Scientist: The target is a BON domain-containing protein from Alphaproteobacteria, possibly just one domain of it: MTVDETLQTNVLAELGCGPSVTAGHIGVTTKGGIVTLSGHVRNYMEKHAAERAAGRVKGVRTVVDQIEVRLPDHARRTDDESAATVVERLD

The starting binder is an antibody Fv: VH: EVQLVESGGGLVQPGGSLRLSCAASGLDLEDDDIRWVRQAPGKGLEWVSLIELDGITGYADSVKGRFIISRHNSKNILYLQMNSLRAEDTAVYFCARLGFPAVLGVWGQGTAVTVSA VL: DIQLTQSPSFLSASVGDRVTITCRASQGINYFLAWYQQKPGRAPKLLIYAISILQSGVPSRFSGSGSGTVFTLTISSLQPEDFATYYCQQGYNNTWTFGQGTKLEIK

This is the structural model for those sequences.
């Protein structure tokens, strides 16, 4: 395995161990000690947790955090389509 | 701690309808991505439907137009409405929680659906 | 539509054997390859994610490797509790797929 491939694996393992990272849509790329995080999570707490987890990995020099925070569907729902496919919390 | 429990399975005739429920505890459905996966008798696993955090839904081609996924956030229940059922829909249906990286780390026990005359 | 083909579909082995199961993808899936173990009447259990990373609580006799389109699951010394069906799964895009499964039985 190359140095970049080893670093990627170690970052993935660190993210998989973290209690705060539950979304399956984070991408990890590595080059020369630079770790780029991409994809999306459900809140800013998870975004920061992913960034910190990647930063803890030995050999990481810089974390480029490009993770998008996507709000829950009740904040983004369109009227017509949501009525057919989504049941919103009423309480 | 985290549990998913499916219910609503049973015997139904072809062309019939059935609604499955996935009750969640230890997590809030509005904050999690849950998928439906099925397994026909003696066969492998097949994903069926998903609902993302932003409410966008997805379906396998084999069920598109017949199955409708939805959730009730205050009850913390995910639903799969199955219409126009066919014999090939016979399976155990699981709900499962999406985890990093694009894996299913927490599964329910499954609920059996049999579509037979 | 990314297809996963496992080989062999059926494997008979003895306790203590080293076994290898192969999963071939119809296109590259980066690191989005997972392995599951399923015993009769039970839900699948995640064993390995990201090709080679063991899920917490999984014995170290399990290992994963591969890249590109070819991936392997290895059990270095088969134990009685390892007799089950094994599935690979890709999560590269929103059209998730599973391999057809490999049934591992005691000889």
């Amino acid at each position: 395995m190359t140095v970049d491939e080893t670093l990627q694996t170690n970052v993935l393992a660190e993210l998989g161990c973290g209690p705060s990272v539950t979304a399956g849509h984070i991408g990890v790329t590595t080059k020369g000690g630079i770790v780029t995080l991409s994809g999306h999570v459900r809140n800013y707490m998870e975004k920061h947790a992913a960034e910190r987890a990647a930063g803890r990995v030995k050999g990481v020099r810089t974390v480029v955090d490009q993770i998008e925070v996507r709000l829950p569907d009740h904040a983004r729902r369109t009227d017509d389509e949501s009525a057919a496919t989504v049941v919103e919390r009423l309480d | 701690e985290v549990q998913l429990v499916e219910s609503g399975g049973g015997l139904v005739q072809p062309g019939g309808s059935l609604r499955l429920s996935c009750a969640a505890s230890g997590l809030d459905l509005e904050d999690d991505d849950i998928r439906w996966v099925r397994q026909a008798p003696g066969k492998g696993l097949e994903w069926v439907s998903l609902i993302e955090l932003d409410g966008i839904t997805g379906y396998a081609d084999s069920v598109k137009g017949r199955f409708i996924i939805s959730r009730h956030n205050s009850k913390n229940i995910l639903y799969l409405q199955m219409n126009s059922l066919r014999a090939e829909d016979t399976a155990v249906y699981f709900c499962a929680r999406l985890g990093f990286p694009a894996v299913l780390g927490v599964w329910g026990q499954g609920t059996a659906v049999t579509v037979s005359a | 539509d990314i297809q996963l083909t496992q080989s062999p579909s059926f494997l008979s082995a003895s306790v203590g054997d080293r076994v290898t199961i192969t999963c071939r993808a119809s296109q590259g899936i980066n690191y989005f390859l997972a392995w599951y173990q399923q015993k009769p009447g039970r839900a699948p259990k995640l064993l390995i994610y990201a090709i080679s990373i063991l899920q917490s609580g999984v014995p170290s006799r399990f290992s994963g490797s591969g890249s590109g389109t070819v991936f392997t699951l290895t059990i270095s010394s088969l134990q009685p509790e390892d007799f089950a069906t094994y599935y690979c799964q890709q999560g590269y895009n929103n059209t998730w797929t599973f391999g057809q499964g490999t049934k591992l039985e005691i000889k």

Where is the site?

Colleague: It spans a helix around target Leu12, a loop and strand from Val21 to Val28, and loops around Arg42 and from Arg70 onward. Every structure and binding verdict here is computed, not measured. Binder residues carry HC or LC, for heavy or light chain, and unlabelled residues are the target's. Numbering is sequential along each chain.

Scientist: The start has no reliable pose, so its contacts are unknown. Would HC p.Asp31Tyr, in CDR-H1, compromise the binder's hold?

Colleague: Unlikely; the predicted hold tightens, making this the running best. HC Tyr31 packs against Pro72, and its backbone hydrogen-bonds to Arg42. An aromatic ring probably suits proline's nonpolar surface better than a carboxylate does.

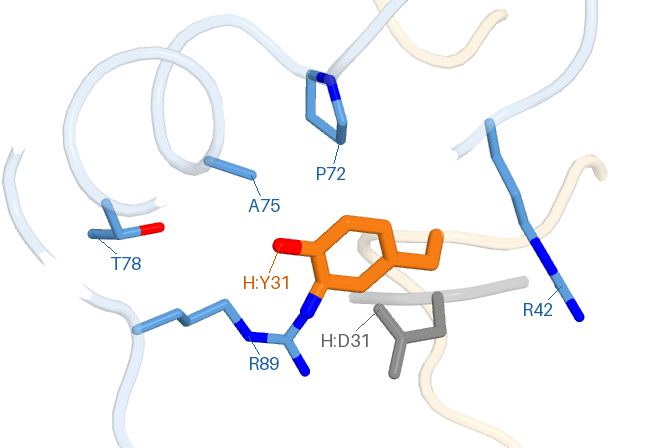
HC p.Asp31Tyr near Arg42 and Pro72, with the old side chain gray, the new one orange and target residues blue. In every panel, a dashed line is a polar contact in that particular model; the text goes by what most predictions agree on, which may be fewer bonds.

Scientist: HC Glu30 rests against Pro72 and His74, hydrogen-bonding to the latter. Is HC p.Glu30Ala tighter, looser or the same?

Colleague: About the same, by prediction, so it isn't kept. Alanine only grazes both residues. The pose shifts, HC Arg97 loses its packing on Thr22, and HC Glu52 gains a salt bridge to Arg70, which may offset the losses.

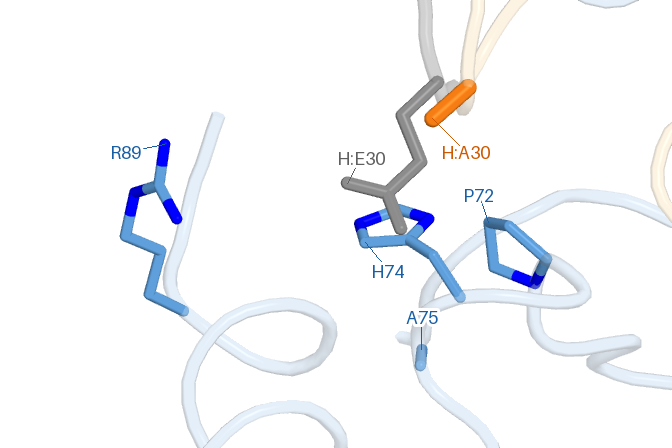
HC p.Glu30Ala beside target Pro72 and His74.

Scientist: HC Arg35 brushes His25, while HC Arg97 lies against Thr22, near the similarly charged Arg42. Might HC p.Arg35Tyr with p.Arg97Lys bind more poorly?

Colleague: No; similar binding is expected, and the running best stands. The tyrosine finds no lasting contact, and the lysine skims Thr22. In a shifted pose, HC Asp33 gains packing on His25 while HC Glu30 loses it on Pro72, perhaps an even trade.

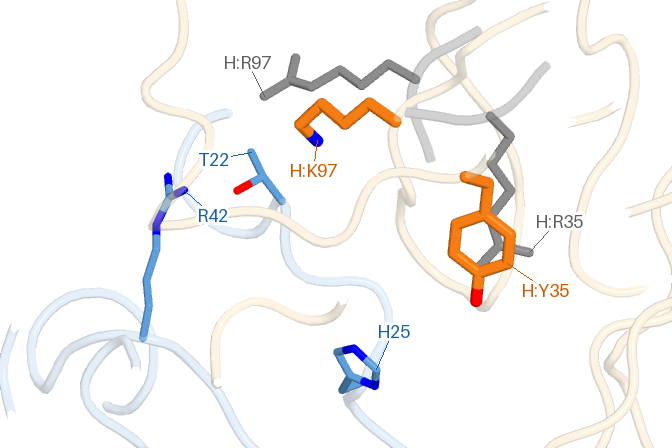
HC p.Arg97Lys and p.Arg35Tyr with target Thr22, His25 and Arg42.

Scientist: HC Asp28 has no stable contact, and HC Arg35 still brushes His25. Does binding go down after HC p.Asp28Glu and p.Arg35Lys?

Colleague: Yes, predicted binding drops, and both are discarded. No reliable pose emerges. Both mutations preserve charge, and the sparse contacts don't explain the loss.

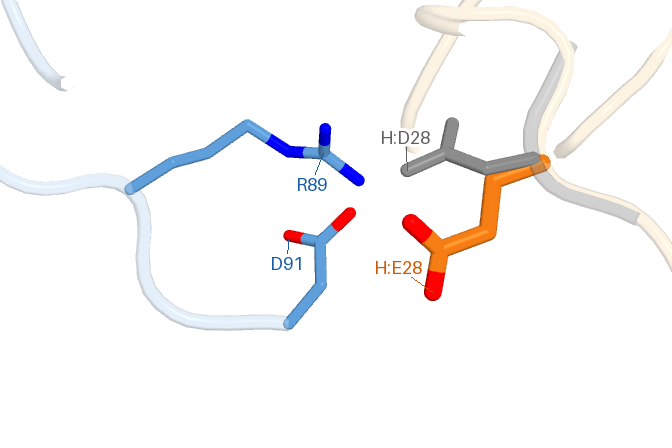
HC p.Asp28Glu, overlaid on the earlier pose, with target Arg89 and Asp91.

Scientist: HC Leu53 packs against Arg42, HC Gly99 grazes Thr22 through Gly24, and LC Ala50 sits on Leu12. HC p.Leu53Trp and p.Gly99Thr with LC p.Ala50Ile would impair recognition. True?

Colleague: True, modelled recognition suffers, so none is kept. The pose becomes uncertain. All three add bulk, so crowding is plausible, but no single mutation can be blamed.

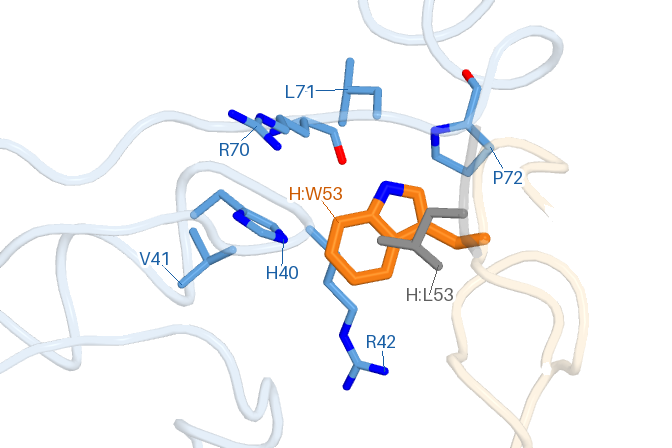
HC p.Leu53Trp, overlaid on the earlier pose, with target His40, Arg42 and Arg70.

Scientist: In CDR-H3, HC Leu98 covers Gly24 and His25, and HC Phe100 nestles among Leu12, Leu15, Gly16, Val21 and Ile26. LC Tyr31 meets Gln8 and Leu12 and hydrogen-bonds to Val28's backbone. How would binding shift with HC p.Leu98Ile, p.Gly99Pro and p.Phe100Ile plus LC p.Tyr31Phe?

Colleague: It is predicted to weaken greatly, and the running best stays. There is no dependable pose. Phenylalanine lacks the hydroxyl for the Val28 bond, isoleucine may fill the hydrophobic patch poorly, and proline may distort the loop.

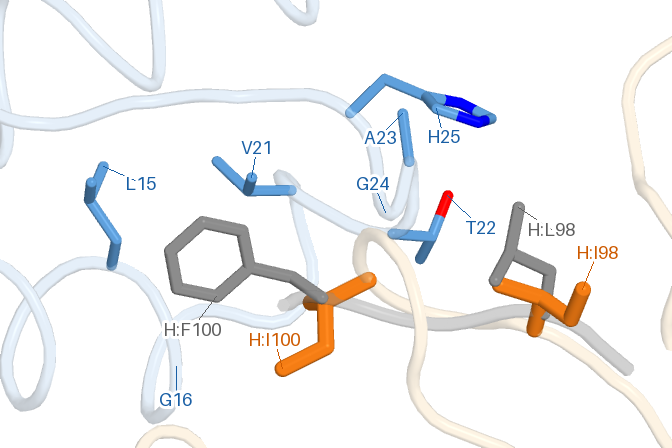
HC p.Phe100Ile and p.Leu98Ile, overlaid on the earlier pose, with target Leu15, Val21 and His25.

Scientist: HC Leu98 still covers Gly24 and His25, and LC Tyr31 and LC Ala50 share Leu12. Would HC p.Leu98Asn with LC p.Tyr31Arg and p.Ala50Ser compromise the hold?

Colleague: Yes, severely in the prediction, so they are dropped. No pose is trustworthy. Each makes a packing residue more polar, which probably suits nonpolar Leu12 especially badly.

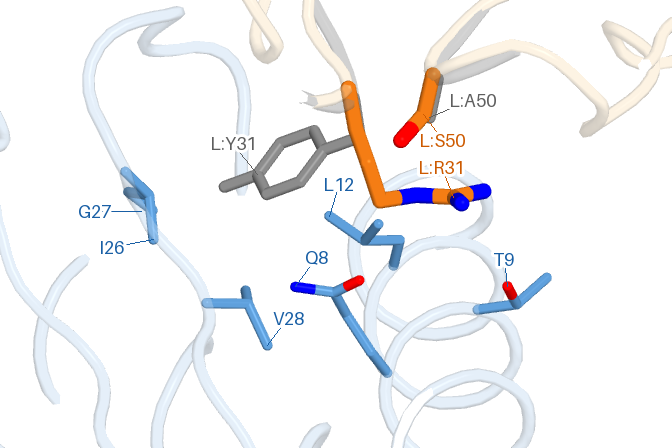
LC p.Tyr31Arg and p.Ala50Ser, overlaid on the earlier pose, with target Gln8, Leu12 and Val28.

Scientist: HC Glu30 bonds to His74, HC Phe100 fills the hydrophobic patch, and LC Tyr31 reaches Val28. What is the verdict on HC p.Glu30Gln and p.Phe100Leu with LC p.Tyr31Thr?

Colleague: Far looser, as computed, and nothing carries forward. The pose is unresolved. Smaller side chains replace two rings around Leu12, plausibly leaving that surface poorly covered.

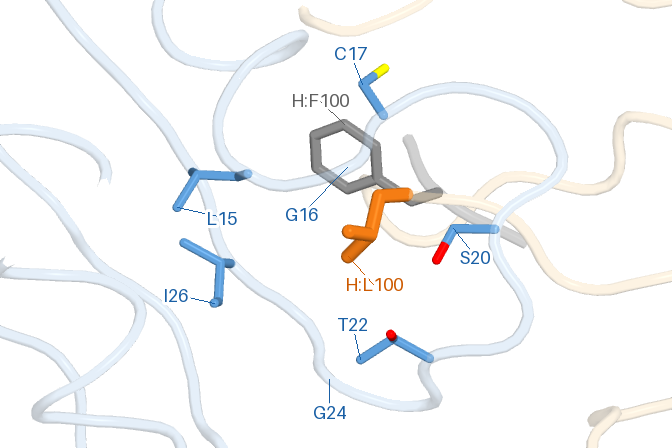
HC p.Phe100Leu with target Leu15, Gly16 and Ile26.

Scientist: HC Leu53, in CDR-H2, touches Arg42, and HC Ala102 shares a backbone hydrogen bond with Gly24. Might HC p.Leu53Tyr with p.Ala102Ser bind more poorly?

Colleague: No; better binding is expected, and this becomes the running best. HC Tyr53 packs against His40, Arg42, Arg70, Leu71 and Pro72, and hydrogen-bonds to the Val41 and Arg70 backbones. HC Ser102 bonds to Gly24's backbone. The pose shifts, bringing HC Asp33 and HC Glu52 onto His25 and taking HC Arg97 away from Thr22 and Arg42. A ring with a polar tip bridging two target loops probably helps, though the mutations aren't separated.

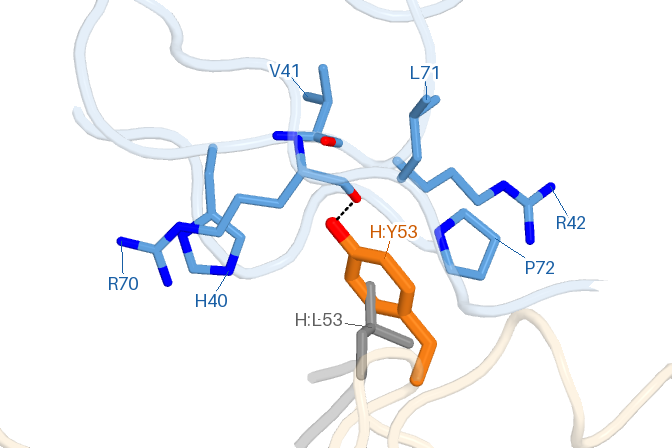
HC p.Leu53Tyr with target His40, Arg42 and Arg70, the old binder overlaid on the new pose.

Scientist: HC Glu30 now only skims Pro72, His74 and Ala75, while LC Phe32 and LC Thr95 have no regular partner. Does binding fall after HC p.Glu30Ala with LC p.Phe32Tyr and p.Thr95Arg?

Colleague: No, predicted binding rises, and all three are kept. The alanine grazes Pro72, the tyrosine brushes Ile26 and Gly27, and the arginine has no lasting contact. Such faint contacts don't explain the gain.

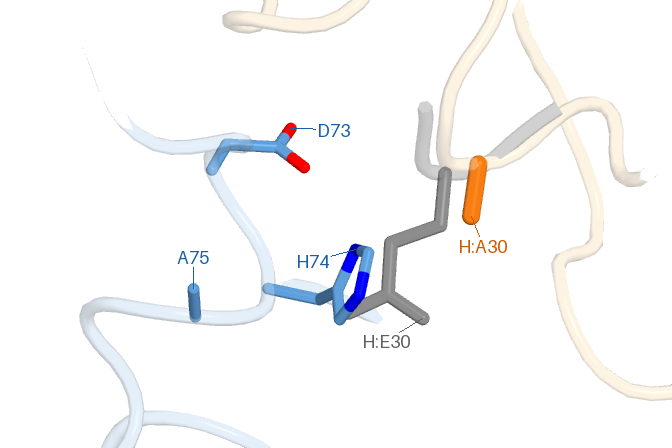
HC p.Glu30Ala with target Asp73, His74 and Ala75.

Scientist: HC Tyr31 engages Arg42 and Pro72, LC Tyr31 engages Gln8, Leu12 and Val28, and LC Tyr32 brushes Ile26 and Gly27. HC p.Tyr31Leu with LC p.Tyr31Trp and p.Tyr32Ser would impair recognition. True?

Colleague: True, the predicted loss is large, and the running best holds. The leucine meets Pro72 and His74, and the tryptophan meets Gln8, Leu12 and Gly27, with the Arg42 and Val28 hydrogen bonds retained. The serine loses touch, and a pose shift costs LC Tyr49 its packing on Gly16. Shape may therefore matter even when hydrogen bonds survive.

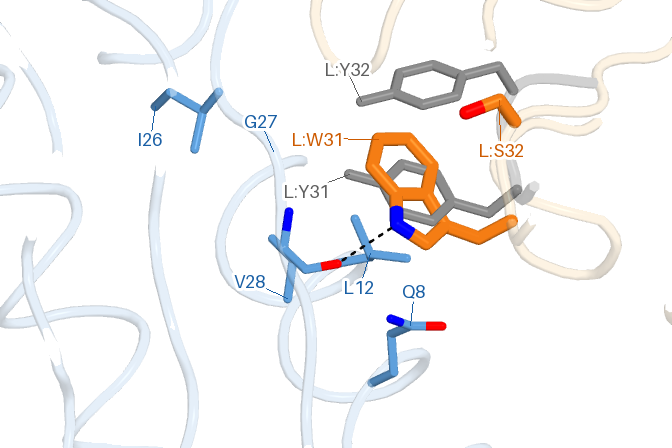
LC p.Tyr31Trp and p.Tyr32Ser with target Leu12, Gly27 and Val28.

Scientist: HC Asp32 has no stable contact, HC Gly55 grazes Asp73, HC Gly99 skims Val21 and Gly24, and LC Tyr31 holds Gln8, Leu12 and Val28. How would binding shift with HC p.Asp32His, p.Gly55Arg and p.Gly99Val plus LC p.Tyr31Met?

Colleague: It weakens sharply in the model, so all are discarded. Without a credible pose the cause is uncertain, but methionine offers neither tyrosine's ring nor its hydroxyl.

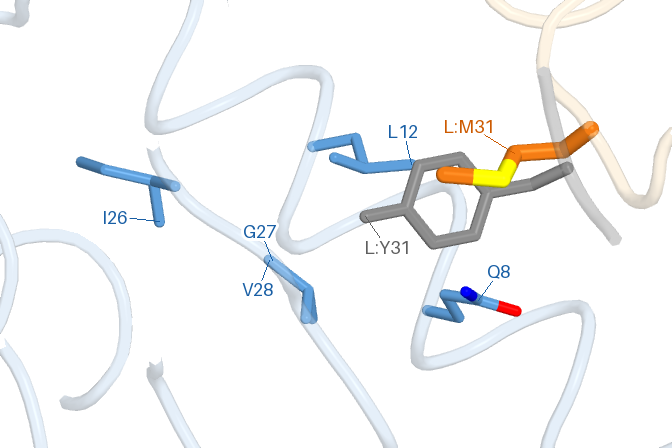
LC p.Tyr31Met with target Gln8, Leu12 and Val28.

Scientist: HC Tyr53 bridges the Arg42 and Arg70 loops, HC Arg97 grazes Ser20, and HC Gly99 skims Val21 and Gly24. Would HC p.Tyr53Asn, p.Arg97Gly and p.Gly99Tyr compromise the hold?

Colleague: Yes, the expected hold is far weaker, and none stays. No clear pose remains. Asparagine is probably too short to bridge those loops, and the other mutations may reshape CDR-H3.

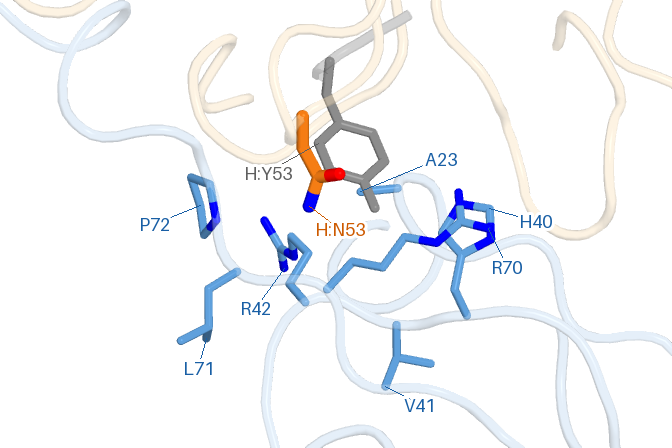
HC p.Tyr53Asn with target His40, Arg42 and Arg70.

Scientist: HC Thr57, LC Asn93 and LC Trp96 lack lasting contacts, and HC Gly99 still skims Val21 and Gly24. Are HC p.Thr57Phe and p.Gly99Thr with LC p.Asn93Thr and p.Trp96Leu tighter, looser or the same?

Colleague: Tighter, by prediction, giving a new running best. HC Phe57 lightly touches Asp80 and Ser82 through Thr85, HC Thr99 grazes Thr22 through Gly24, LC Thr93 brushes Glu88 and Arg89, and LC Leu96 has no regular partner. As the pose shifts, HC Asp54 settles on Arg70 and HC Tyr53 on Val41, though the tyrosine loses its Arg70 hydrogen bond and HC Asp33 its His25 packing. The repositioning may underlie the gain. HC p.Gly99Thr also appears in a losing round, so context seems to matter.

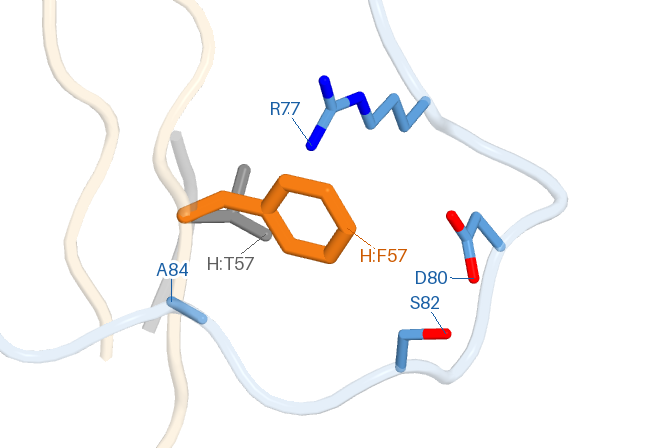
HC p.Thr57Phe with target Asp80, Ser82 and Ala84, the old binder overlaid on the new pose.

Scientist: HC Thr99 grazes Thr22 through Gly24, and LC Asn94 brushes His25, Val86 and Val87. Might HC p.Thr99Ile with LC p.Asn94Asp bind more poorly?

Colleague: No; predicted binding is similar, and neither is adopted. Isoleucine keeps the same light contacts, suggesting that threonine's hydroxyl is dispensable, while aspartate brushes only His25. In the shifted pose, HC Asp32 forms a salt bridge with Arg42 and LC Tyr31 gains packing on Val28, but HC Tyr31 loses it on His74.

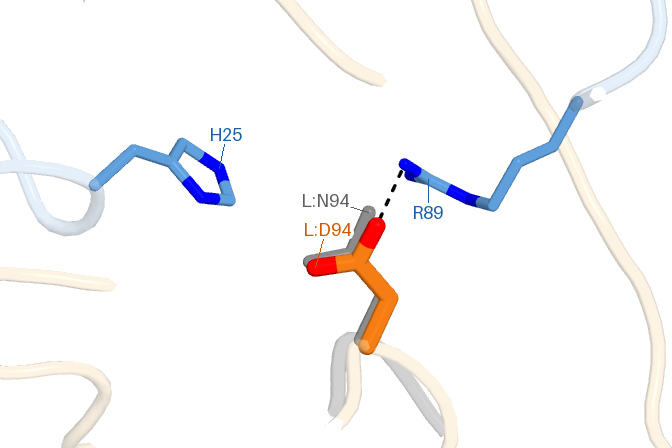
LC p.Asn94Asp with target His25 and Arg89, the old binder overlaid on the new pose.

Scientist: HC Gly55 grazes Asp73, and LC Ile53 rests on Thr9, Leu12 and Ala13. Does binding go down after HC p.Gly55Ser and LC p.Ile53Phe?

Colleague: Yes, computed binding falls steeply, so both are dropped. Serine hydrogen-bonds to Asp73, phenylalanine keeps the helix contacts, and LC Tyr31 gains packing on Val28. But the pose shifts, HC Phe100 and LC Ala50 lose their Leu12 packing, and HC Ser102 loses its backbone pairing with Gly24. The larger ring may lever its neighbours off the helix, though the serine could contribute.

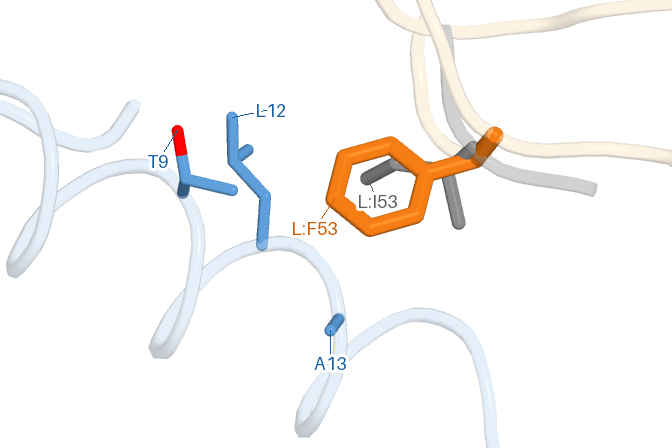
LC p.Ile53Phe with target Thr9, Leu12 and Ala13.

Scientist: HC Arg97 is near Arg42, and framework LC Tyr49 lies on Gly16. LC Tyr92 and LC Thr93 skim Glu88 and Arg89, the former also Asp91. HC p.Arg97Lys with LC p.Tyr49Arg, p.Tyr92Phe and p.Thr93Leu would impair recognition. True?

Colleague: True, predicted recognition declines, and the running best stands. LC Arg49 keeps Gly16 and hydrogen-bonds to Ala13's backbone, while the other new residues make only glancing contacts. The pose shifts, with gains that include a salt bridge from HC Asp32 to Arg42, but HC Phe100 loses its backbone bond to Thr22. That loss may outweigh them.

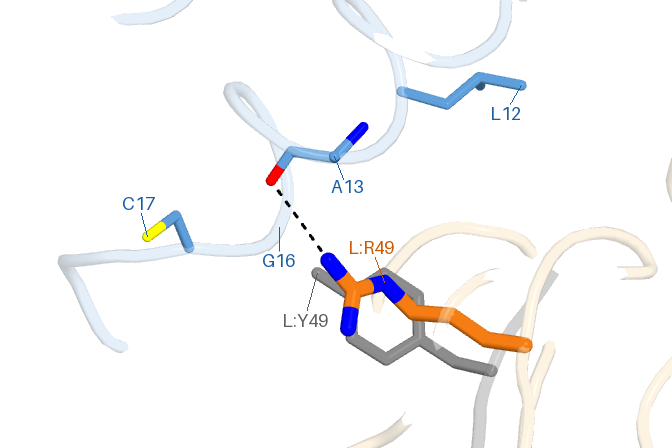
LC p.Tyr49Arg with target Ala13 and Gly16.

Scientist: Which design is best overall?

Colleague: The one from the round introducing HC Phe57, predicted to bind far better than the start, with a confidently modelled interface. It carries HC Ala30, Tyr31, Tyr53, Phe57, Thr99 and Ser102, and LC Tyr32, Thr93, Arg95 and Leu96: VH: EVQLVESGGGLVQPGGSLRLSCAASGLDLAYDDIRWVRQAPGKGLEWVSLIEYDGIFGYADSVKGRFIISRHNSKNILYLQMNSLRAEDTAVYFCARLTFPSVLGVWGQGTAVTVSA VL: DIQLTQSPSFLSASVGDRVTITCRASQGINYYLAWYQQKPGRAPKLLIYAISILQSGVPSRFSGSGSGTVFTLTISSLQPEDFATYYCQQGYTNRLTFGQGTKLEIK

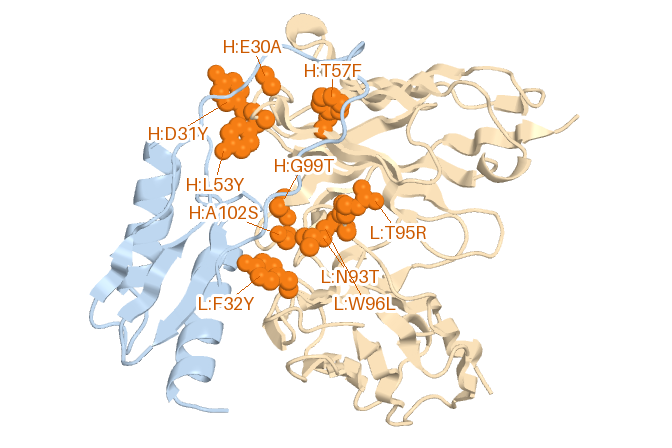
The whole final complex, with the target pale blue, the binder pale orange and side chains that differ from the start as orange spheres.

Scientist: What does this target want from a binder?

Colleague: The predictions favor close hydrophobic packing around target Leu12: an aromatic HC Phe100, a small LC Ala50, an aliphatic LC Ile53, and LC Tyr31, which also hydrogen-bonds to Val28's backbone. LC Tyr49 covers nearby Gly16. On the Thr22 to His25 loop, they favor backbone bonds from HC Phe100 and HC Ser102, packing from HC Leu98, and hydrogen bonds from HC Asp33 and HC Glu52. At Arg42 and Pro72 they favor the rings of HC Tyr31 and HC Tyr53, with acidic HC Asp54 pairing with Arg70.

They disfavor replacing LC Tyr31, shrinking HC Phe100 or HC Tyr53, and adding bulk or polarity beside Leu12. Only the gain from HC Tyr31 is isolated, so the other preferences are inferred from contacts and grouped mutations.